# Reshaping a nanobody for a nitrogen starvation response protein

A histidine on a helix marks the polar edge of a largely hydrophobic patch on our target, an MSMEG_0570 family nitrogen starvation response protein from Alphaproteobacteria.

Target: MPEVRFTIRWPDGTRRDCYSPSTVIREHLVSGAVLPLPVFLATIRTGLGAASRRVEERYGRPCGIVARELAEIESTARRQSAEGHVTVESLS

Starting nanobody: QLQLVESGGGLVQAGGSMRLSCAASGSISGYLIGWHRQAPGKQRELVAAIFRLAIVYDDSVKGRFTISRDNTKNTVYLQMNSLKVEDTAVYYCARELTLRGKETYWGQGTQVTVSS

Numbering runs sequentially along each chain, without an antibody scheme, and residues are the nanobody's unless marked "target". Every structure here, like every gain, loss or tie, is a computational estimate rather than a measurement.

Initially, CDR2 covers target H28, L35 and a helix face formed by target P38, V39, A42 and T43. CDR1 meets target P36 and V39, while CDR3 hydrogen-bonds to a target strand, backbone to backbone.

## Trial 1: L53->G, A54->F, L99->D

Problem: Would this variant bind better or worse than the start?

Solution: Far worse, by prediction, with no reliable placement. Originally, L53 rests against target H28, A54 against target A42 and T43, and L99 against target G32. Losing both leucines strips hydrophobic surface, and phenylalanine may crowd the helix.

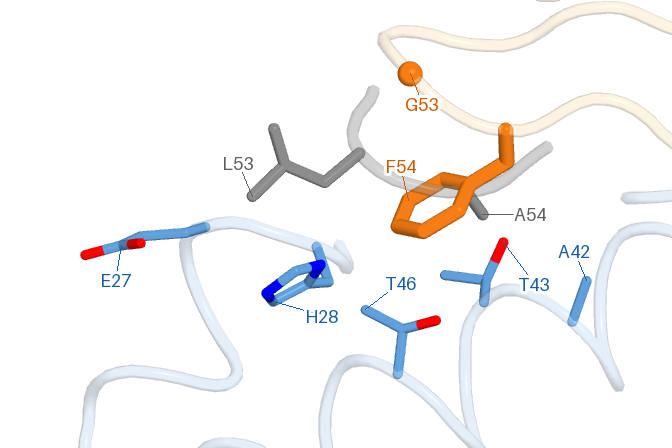
A54->F and L53->G near target H28, A42 and T43, with old side chains gray, new ones orange and target residues blue. Each close-up shows one of several predicted models, with close polar atoms joined by dashes; the text follows the consensus of the predictions, so the two can differ.

## Trial 2: A49->I, F51->Q, T98->V

Problem: What is the net effect on binding?

Solution: A large predicted loss, and the pose becomes uncertain. A49 only grazes target V39, and T98 bonds through its backbone, but F51 lies against target L35, V39 and T43. Polar glutamine probably suits that greasy surface poorly.

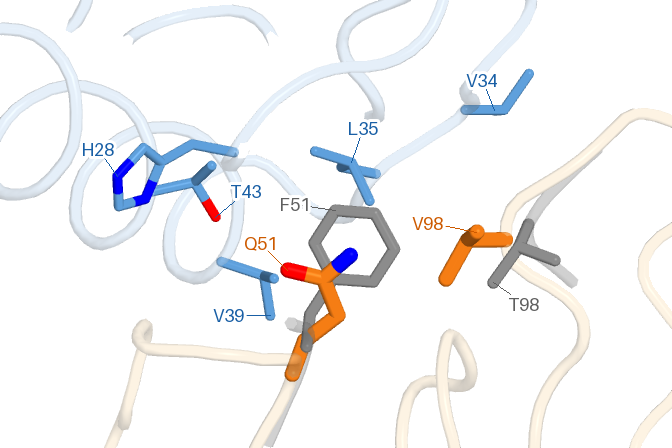
F51->Q and T98->V beside target V34, L35, V39 and T43.

## Trial 3: A54->L, E96->W, R100->E

Problem: With only these differences, would binding stay the same?

Solution: No, it is expected to fall sharply, with no dependable pose. In CDR3, E96 has no regular partner and R100 merely brushes target G32, so one suspect is leucine overfilling alanine's space against target A42 and T43.

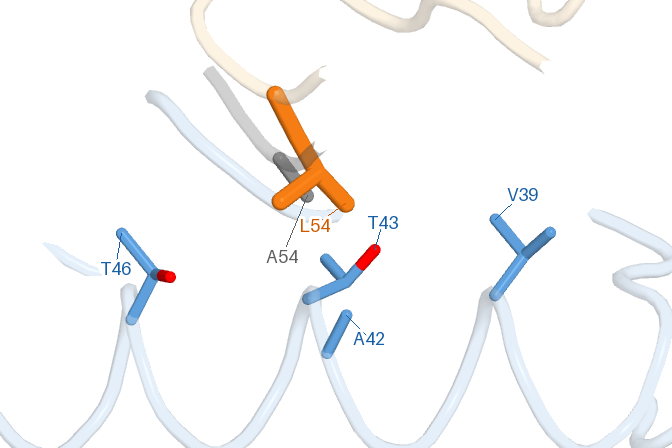
A54->L beside target A42 and T43.

## Trial 4: F51->W, T98->V

Problem: Gain, loss or no change?

Solution: A predicted gain, making this the best design so far. W51 keeps target L35 and T43 and trades target V39 for target V30 and A33. V98 preserves the backbone bond to target V34 and adds target L35. Nearby, R52 gains hydrogen bonds to the backbone of target R26 and H28. Broader hydrophobic coverage may explain the gain, though neither replacement is tested alone.

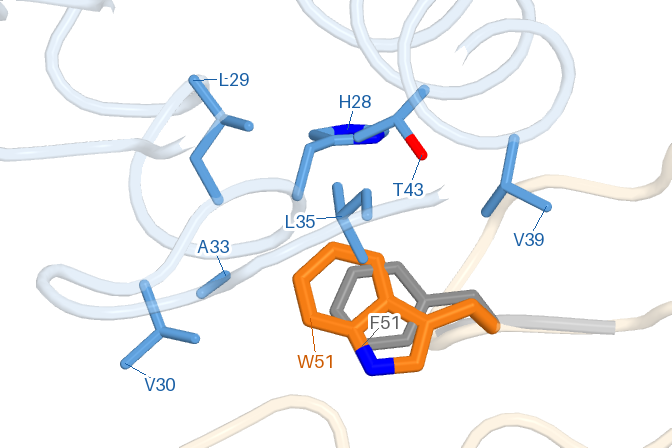
F51->W among target V30, A33, L35 and T43.

## Trial 5: E96->R, L97->H, K102->F

Problem: Would these CDR3 replacements bind better or worse than the best design so far?

Solution: Neither; predicted binding is about the same, so they are not kept. Position 96 gains a hydrogen bond to target H85, and position 97 stays unengaged. F102 settles on target V34, whereas lysine skims target H85. Extra contacts need not bring a gain.

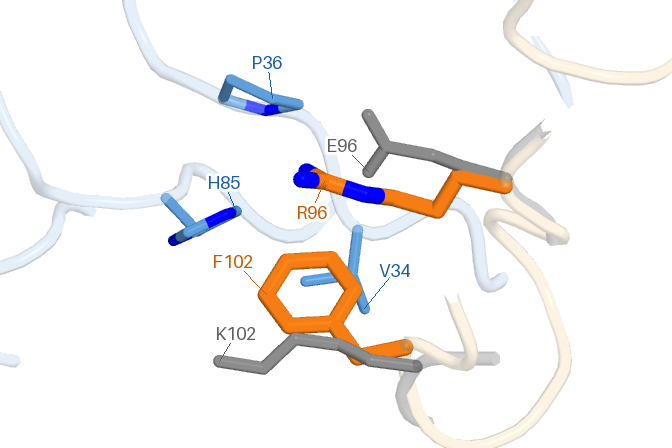
K102->F and E96->R near target V34, P36 and H85.

## Trial 6: S29->I, G30->L, K102->F

Problem: What do these replacements do to binding overall?

Solution: They bring a large computed loss. Neither CDR1 position engages the target before or after, and F102 meets target V34 and H85. However, W51 loses target V30 and A33, and R52 its bond to target R26, suggesting that CDR2 shifts.

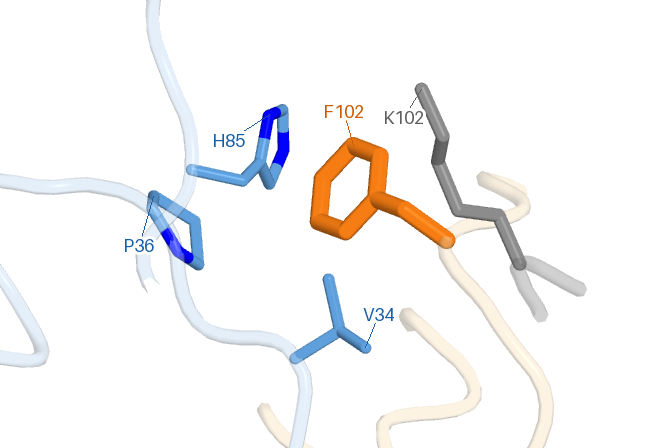
K102->F beside target V34 and H85.

## Trial 7: L99->I, K102->Q

Problem: If nothing else changed, would binding hold steady?

Solution: No, it is predicted to decrease. L99 covers target G32 and A33, but isoleucine, which branches closer to the backbone, keeps only the glycine. Position 102 exchanges a glancing contact with target H85 for one with target V34.

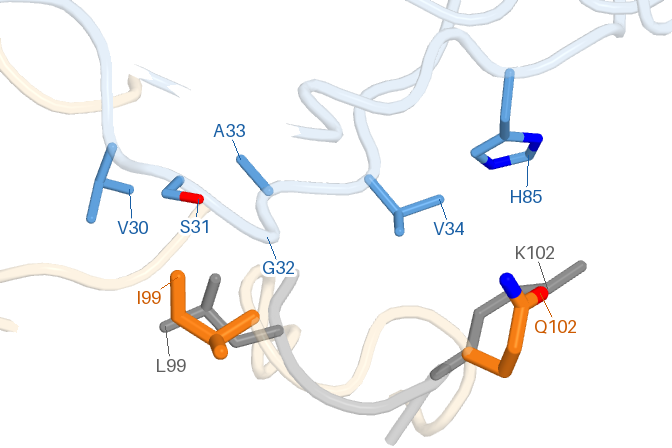
L99->I and K102->Q near target G32, A33, V34 and H85.

## Trial 8: L32->Y, W51->M, I55->L

Problem: Does binding rise, fall or stay put?

Solution: It falls steeply in the prediction, and no trustworthy pose emerges. Methionine may not replace W51's broad ring across target V30, A33, L35 and T43, and tyrosine may not fit L32's place on target P36 and V39. I55 is marginal to the interface.

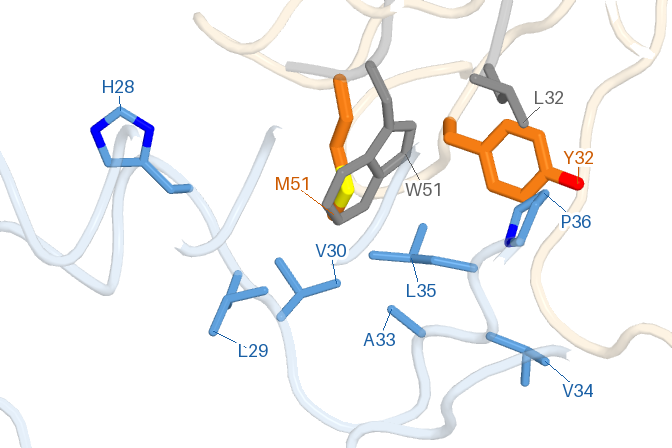
W51->M and L32->Y near target V30, L35 and P36.

## Trial 9: R52->H, L99->I

Problem: Is this variant a better or worse binder?

Solution: Much worse, as modelled. R52 hydrogen-bonds to the backbone of target R26, E27 and H28, while histidine only brushes the last two, probably for lack of reach. Position 99 also leaves target G32 and A33 for target V30.

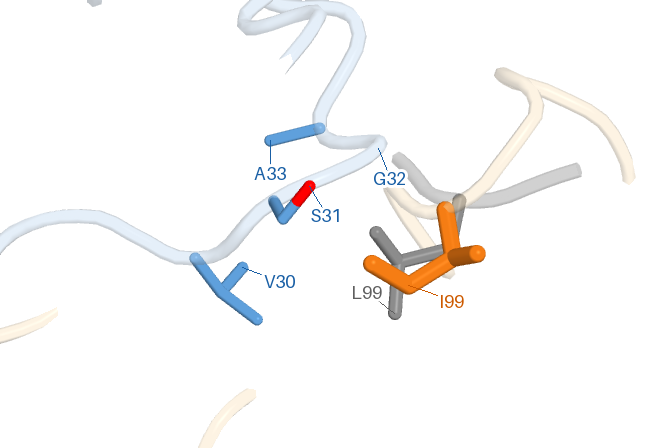
L99->I beside target V30, G32 and A33.

## Trial 10: R52->H, I55->L, L99->V

Problem: What is the net result for binding?

Solution: A large predicted loss. Histidine again gives up arginine's backbone bonds, and the shorter V99 only skims target G32 and A33, which leucine covers. Position 55 grazes target A42 either way.

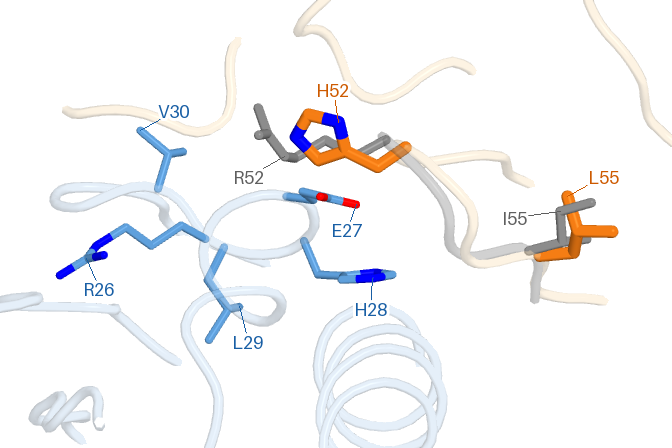
R52->H and I55->L, shown with target R26, E27 and H28.

## Trial 11: G30->L, E96->R, L97->H

Problem: Would binding remain the same with just these replacements?

Solution: No, it is predicted to increase, and this becomes the best design so far. Unlike glycine, L30 reaches target V30. R96 now lightly touches target P36 and H85, while position 97 remains unengaged. W51 gains target V39 and a hydrogen bond to the backbone of target H28, although R52 loses its bonds to target R26 and H28. All three replacements appear in trials 5 or 6 without a gain, so context seems to matter.

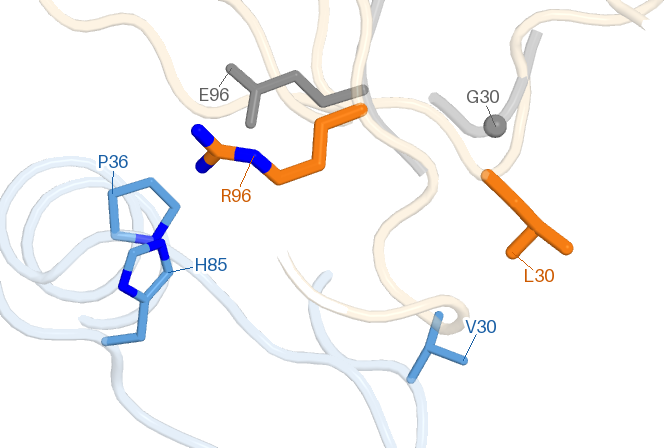
E96->R and G30->L near target V30, P36 and H85.

## Trial 12: R52->G, V98->M

Problem: Gain, loss or no change from this pair?

Solution: A heavy computed loss, leaving the pose unresolved. Methionine may be too long for V98's seat on target A33 and L35. R52 only grazes target E27, H28 and V30 here, but glycine could loosen CDR2.

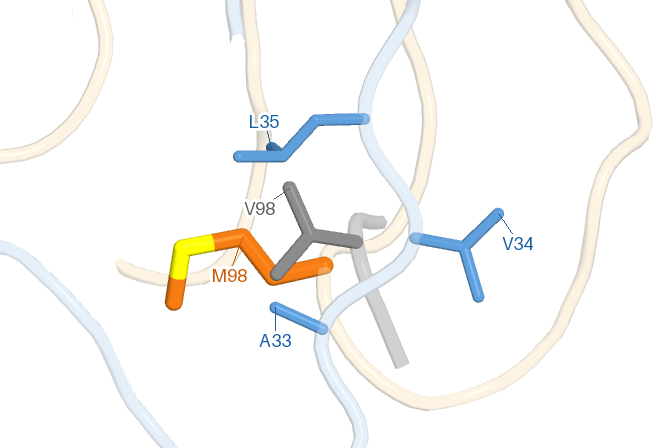
V98->M beside target A33, V34 and L35.

## Trial 13: V98->R, L99->T, K102->N

Problem: Would this CDR3 bind better or worse?

Solution: Far worse, by prediction. R98 retains the backbone bond but leaves target A33 and L35 for target V30. T99 holds only target G32, and N102 loses lysine's close fit against target V34 and H85. These polar replacements probably match the hydrophobic strand poorly.

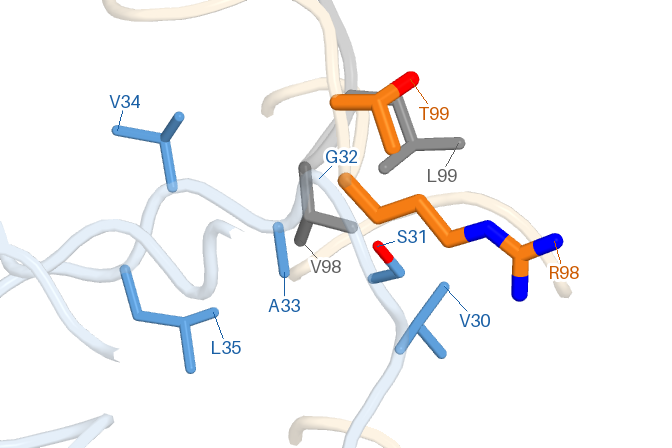
V98->R and L99->T along target V30 to L35.

## Trial 14: S29->I, I55->A, K102->F

Problem: What is the overall effect on binding?

Solution: Essentially none is predicted, so the best design so far stands. Position 29 stays unengaged, and position 55 still brushes target A42. F102 keeps lysine's contact with target V34 but drops target H85.

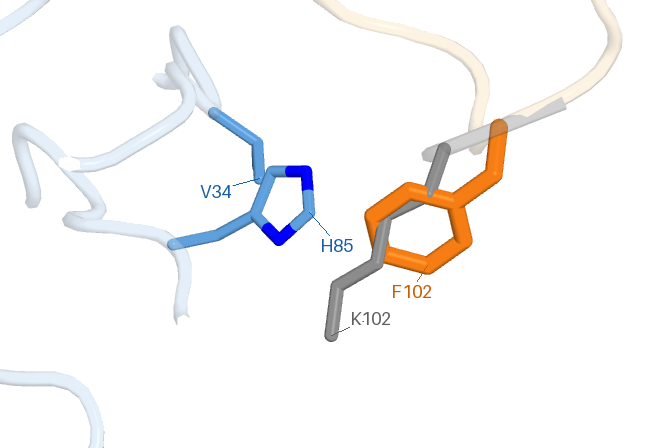
K102->F near target V34 and H85.

## Trial 15: R52->H, A54->Y, L99->V

Problem: All else being equal, would binding be unchanged?

Solution: No, a steep drop is expected, with no convincing pose. Tyrosine may overcrowd A54's spot against target A42 and T43. R52's light contacts and L99's hold on target V30, G32 and A33 are also at stake, so the cause is uncertain.

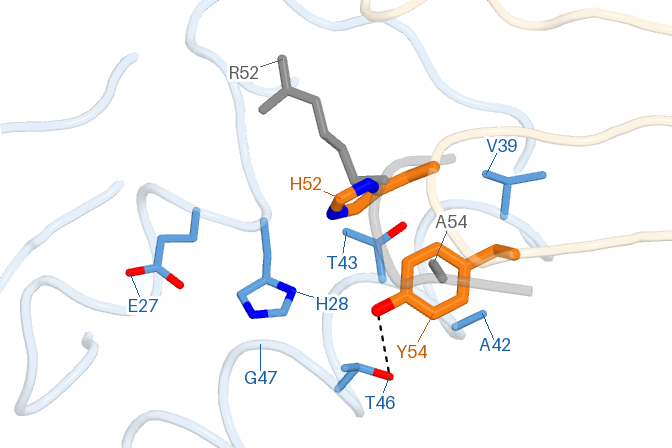
A54->Y and R52->H near target E27, H28, A42 and T43.

## Trial 16: I55->A, K102->F, E103->R

Problem: Is this a gain, a loss or a tie?

Solution: A predicted gain, and all three are carried forward. The contacts do not explain it: position 55 still grazes target A42, F102 meets target V34 and H85 as lysine does, and position 103 has no lasting partner. Trial 14 shares two replacements, which hints at the charge reversal, but it also carries S29->I.

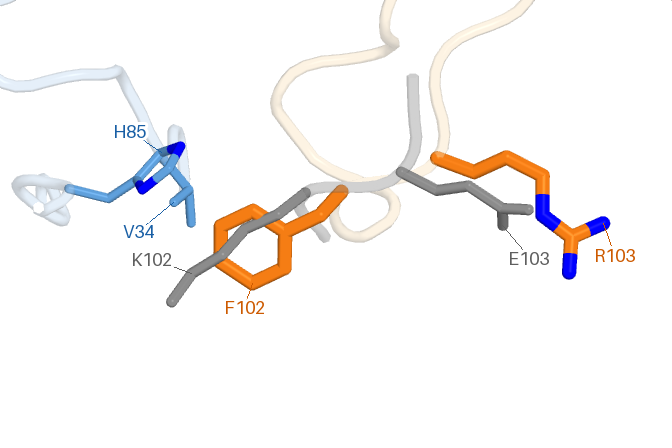
K102->F and E103->R, shown with target V34 and H85.

## Trial 17: Y31->S, R96->M

Problem: Better or worse than the best design so far?

Solution: Predicted binding is far worse. R96 now hydrogen-bonds to the backbone of target V34, and methionine loses that link. Position 31 has no steady contact either way, yet L30, W51 and F102 each lose an interaction, suggesting a wider shift.

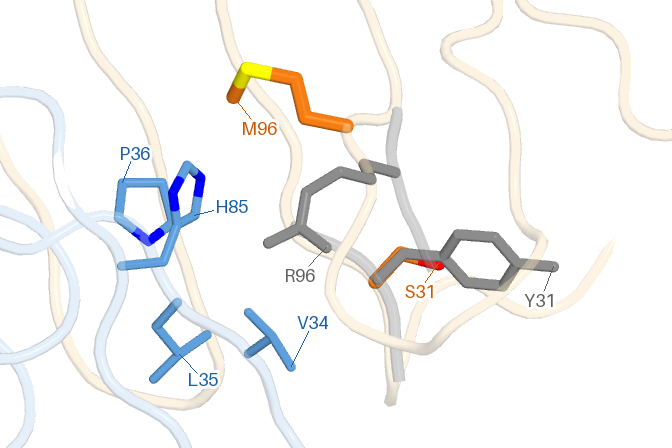
R96->M and Y31->S, shown with target V34, P36 and H85.

## Trial 18: W51->I, A54->N, V98->I

Problem: Where does binding end up on balance?

Solution: At a large computed loss. I98 preserves valine's contacts, and N54 trades target A42 for a hydrogen bond to target H28. The likeliest cause is I51, which only skims target V39 and T43 and lacks tryptophan's broad surface and ring NH.

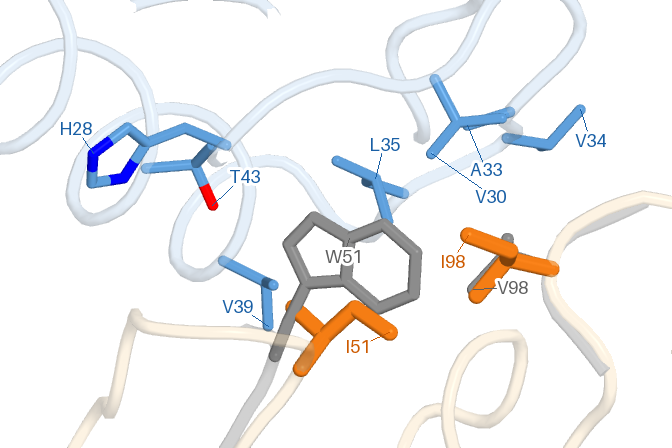
V98->I and W51->I near target H28, L35, V39 and T43.

## What this target wants

The overall best comes from trial 16 and is predicted to bind far better than the start. It carries G30->L, F51->W, I55->A, E96->R, L97->H, T98->V, K102->F and E103->R.

Final nanobody: QLQLVESGGGLVQAGGSMRLSCAASGSISLYLIGWHRQAPGKQRELVAAIWRLAAVYDDSVKGRFTISRDNTKNTVYLQMNSLKVEDTAVYYCARRHVLRGFRTYWGQGTQVTVSS

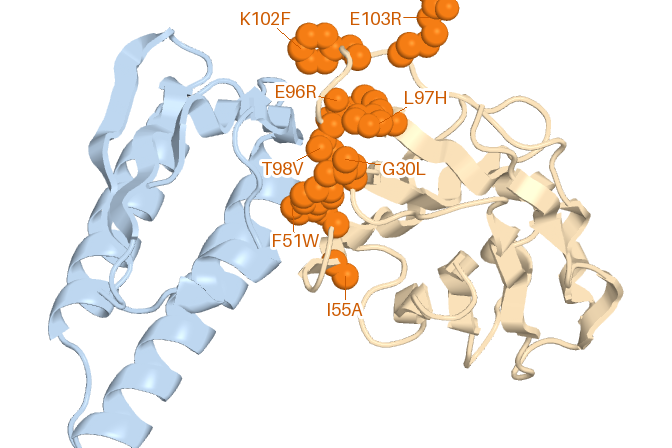
The final complex, with the target pale blue, the binder pale orange and side chains that differ from the start as orange spheres.

The predictions favor a hydrophobic center built on W51, which spans target V30, L35, V39 and T43 and bonds to the backbone of target H28. Leucines at 30, 32 and 53 extend that surface, while small A54 and V56 lie against the helix.

Along the target strand, they favor a compact hydrophobe at 98, backbone-bonded to target V34, and leucine at 99. Phenylalanine at 102 covers target V34 and H85, though its own benefit is unproven. Arginines at 52 and 96 supply long hydrogen-bond donors suited to the backbone of target E27 and V34.

The predictions disfavor nonaromatic residues at 51, bulk at 54, replacing either arginine or L99, and long side chains at 98. Each warning is an inference from replacements made in groups.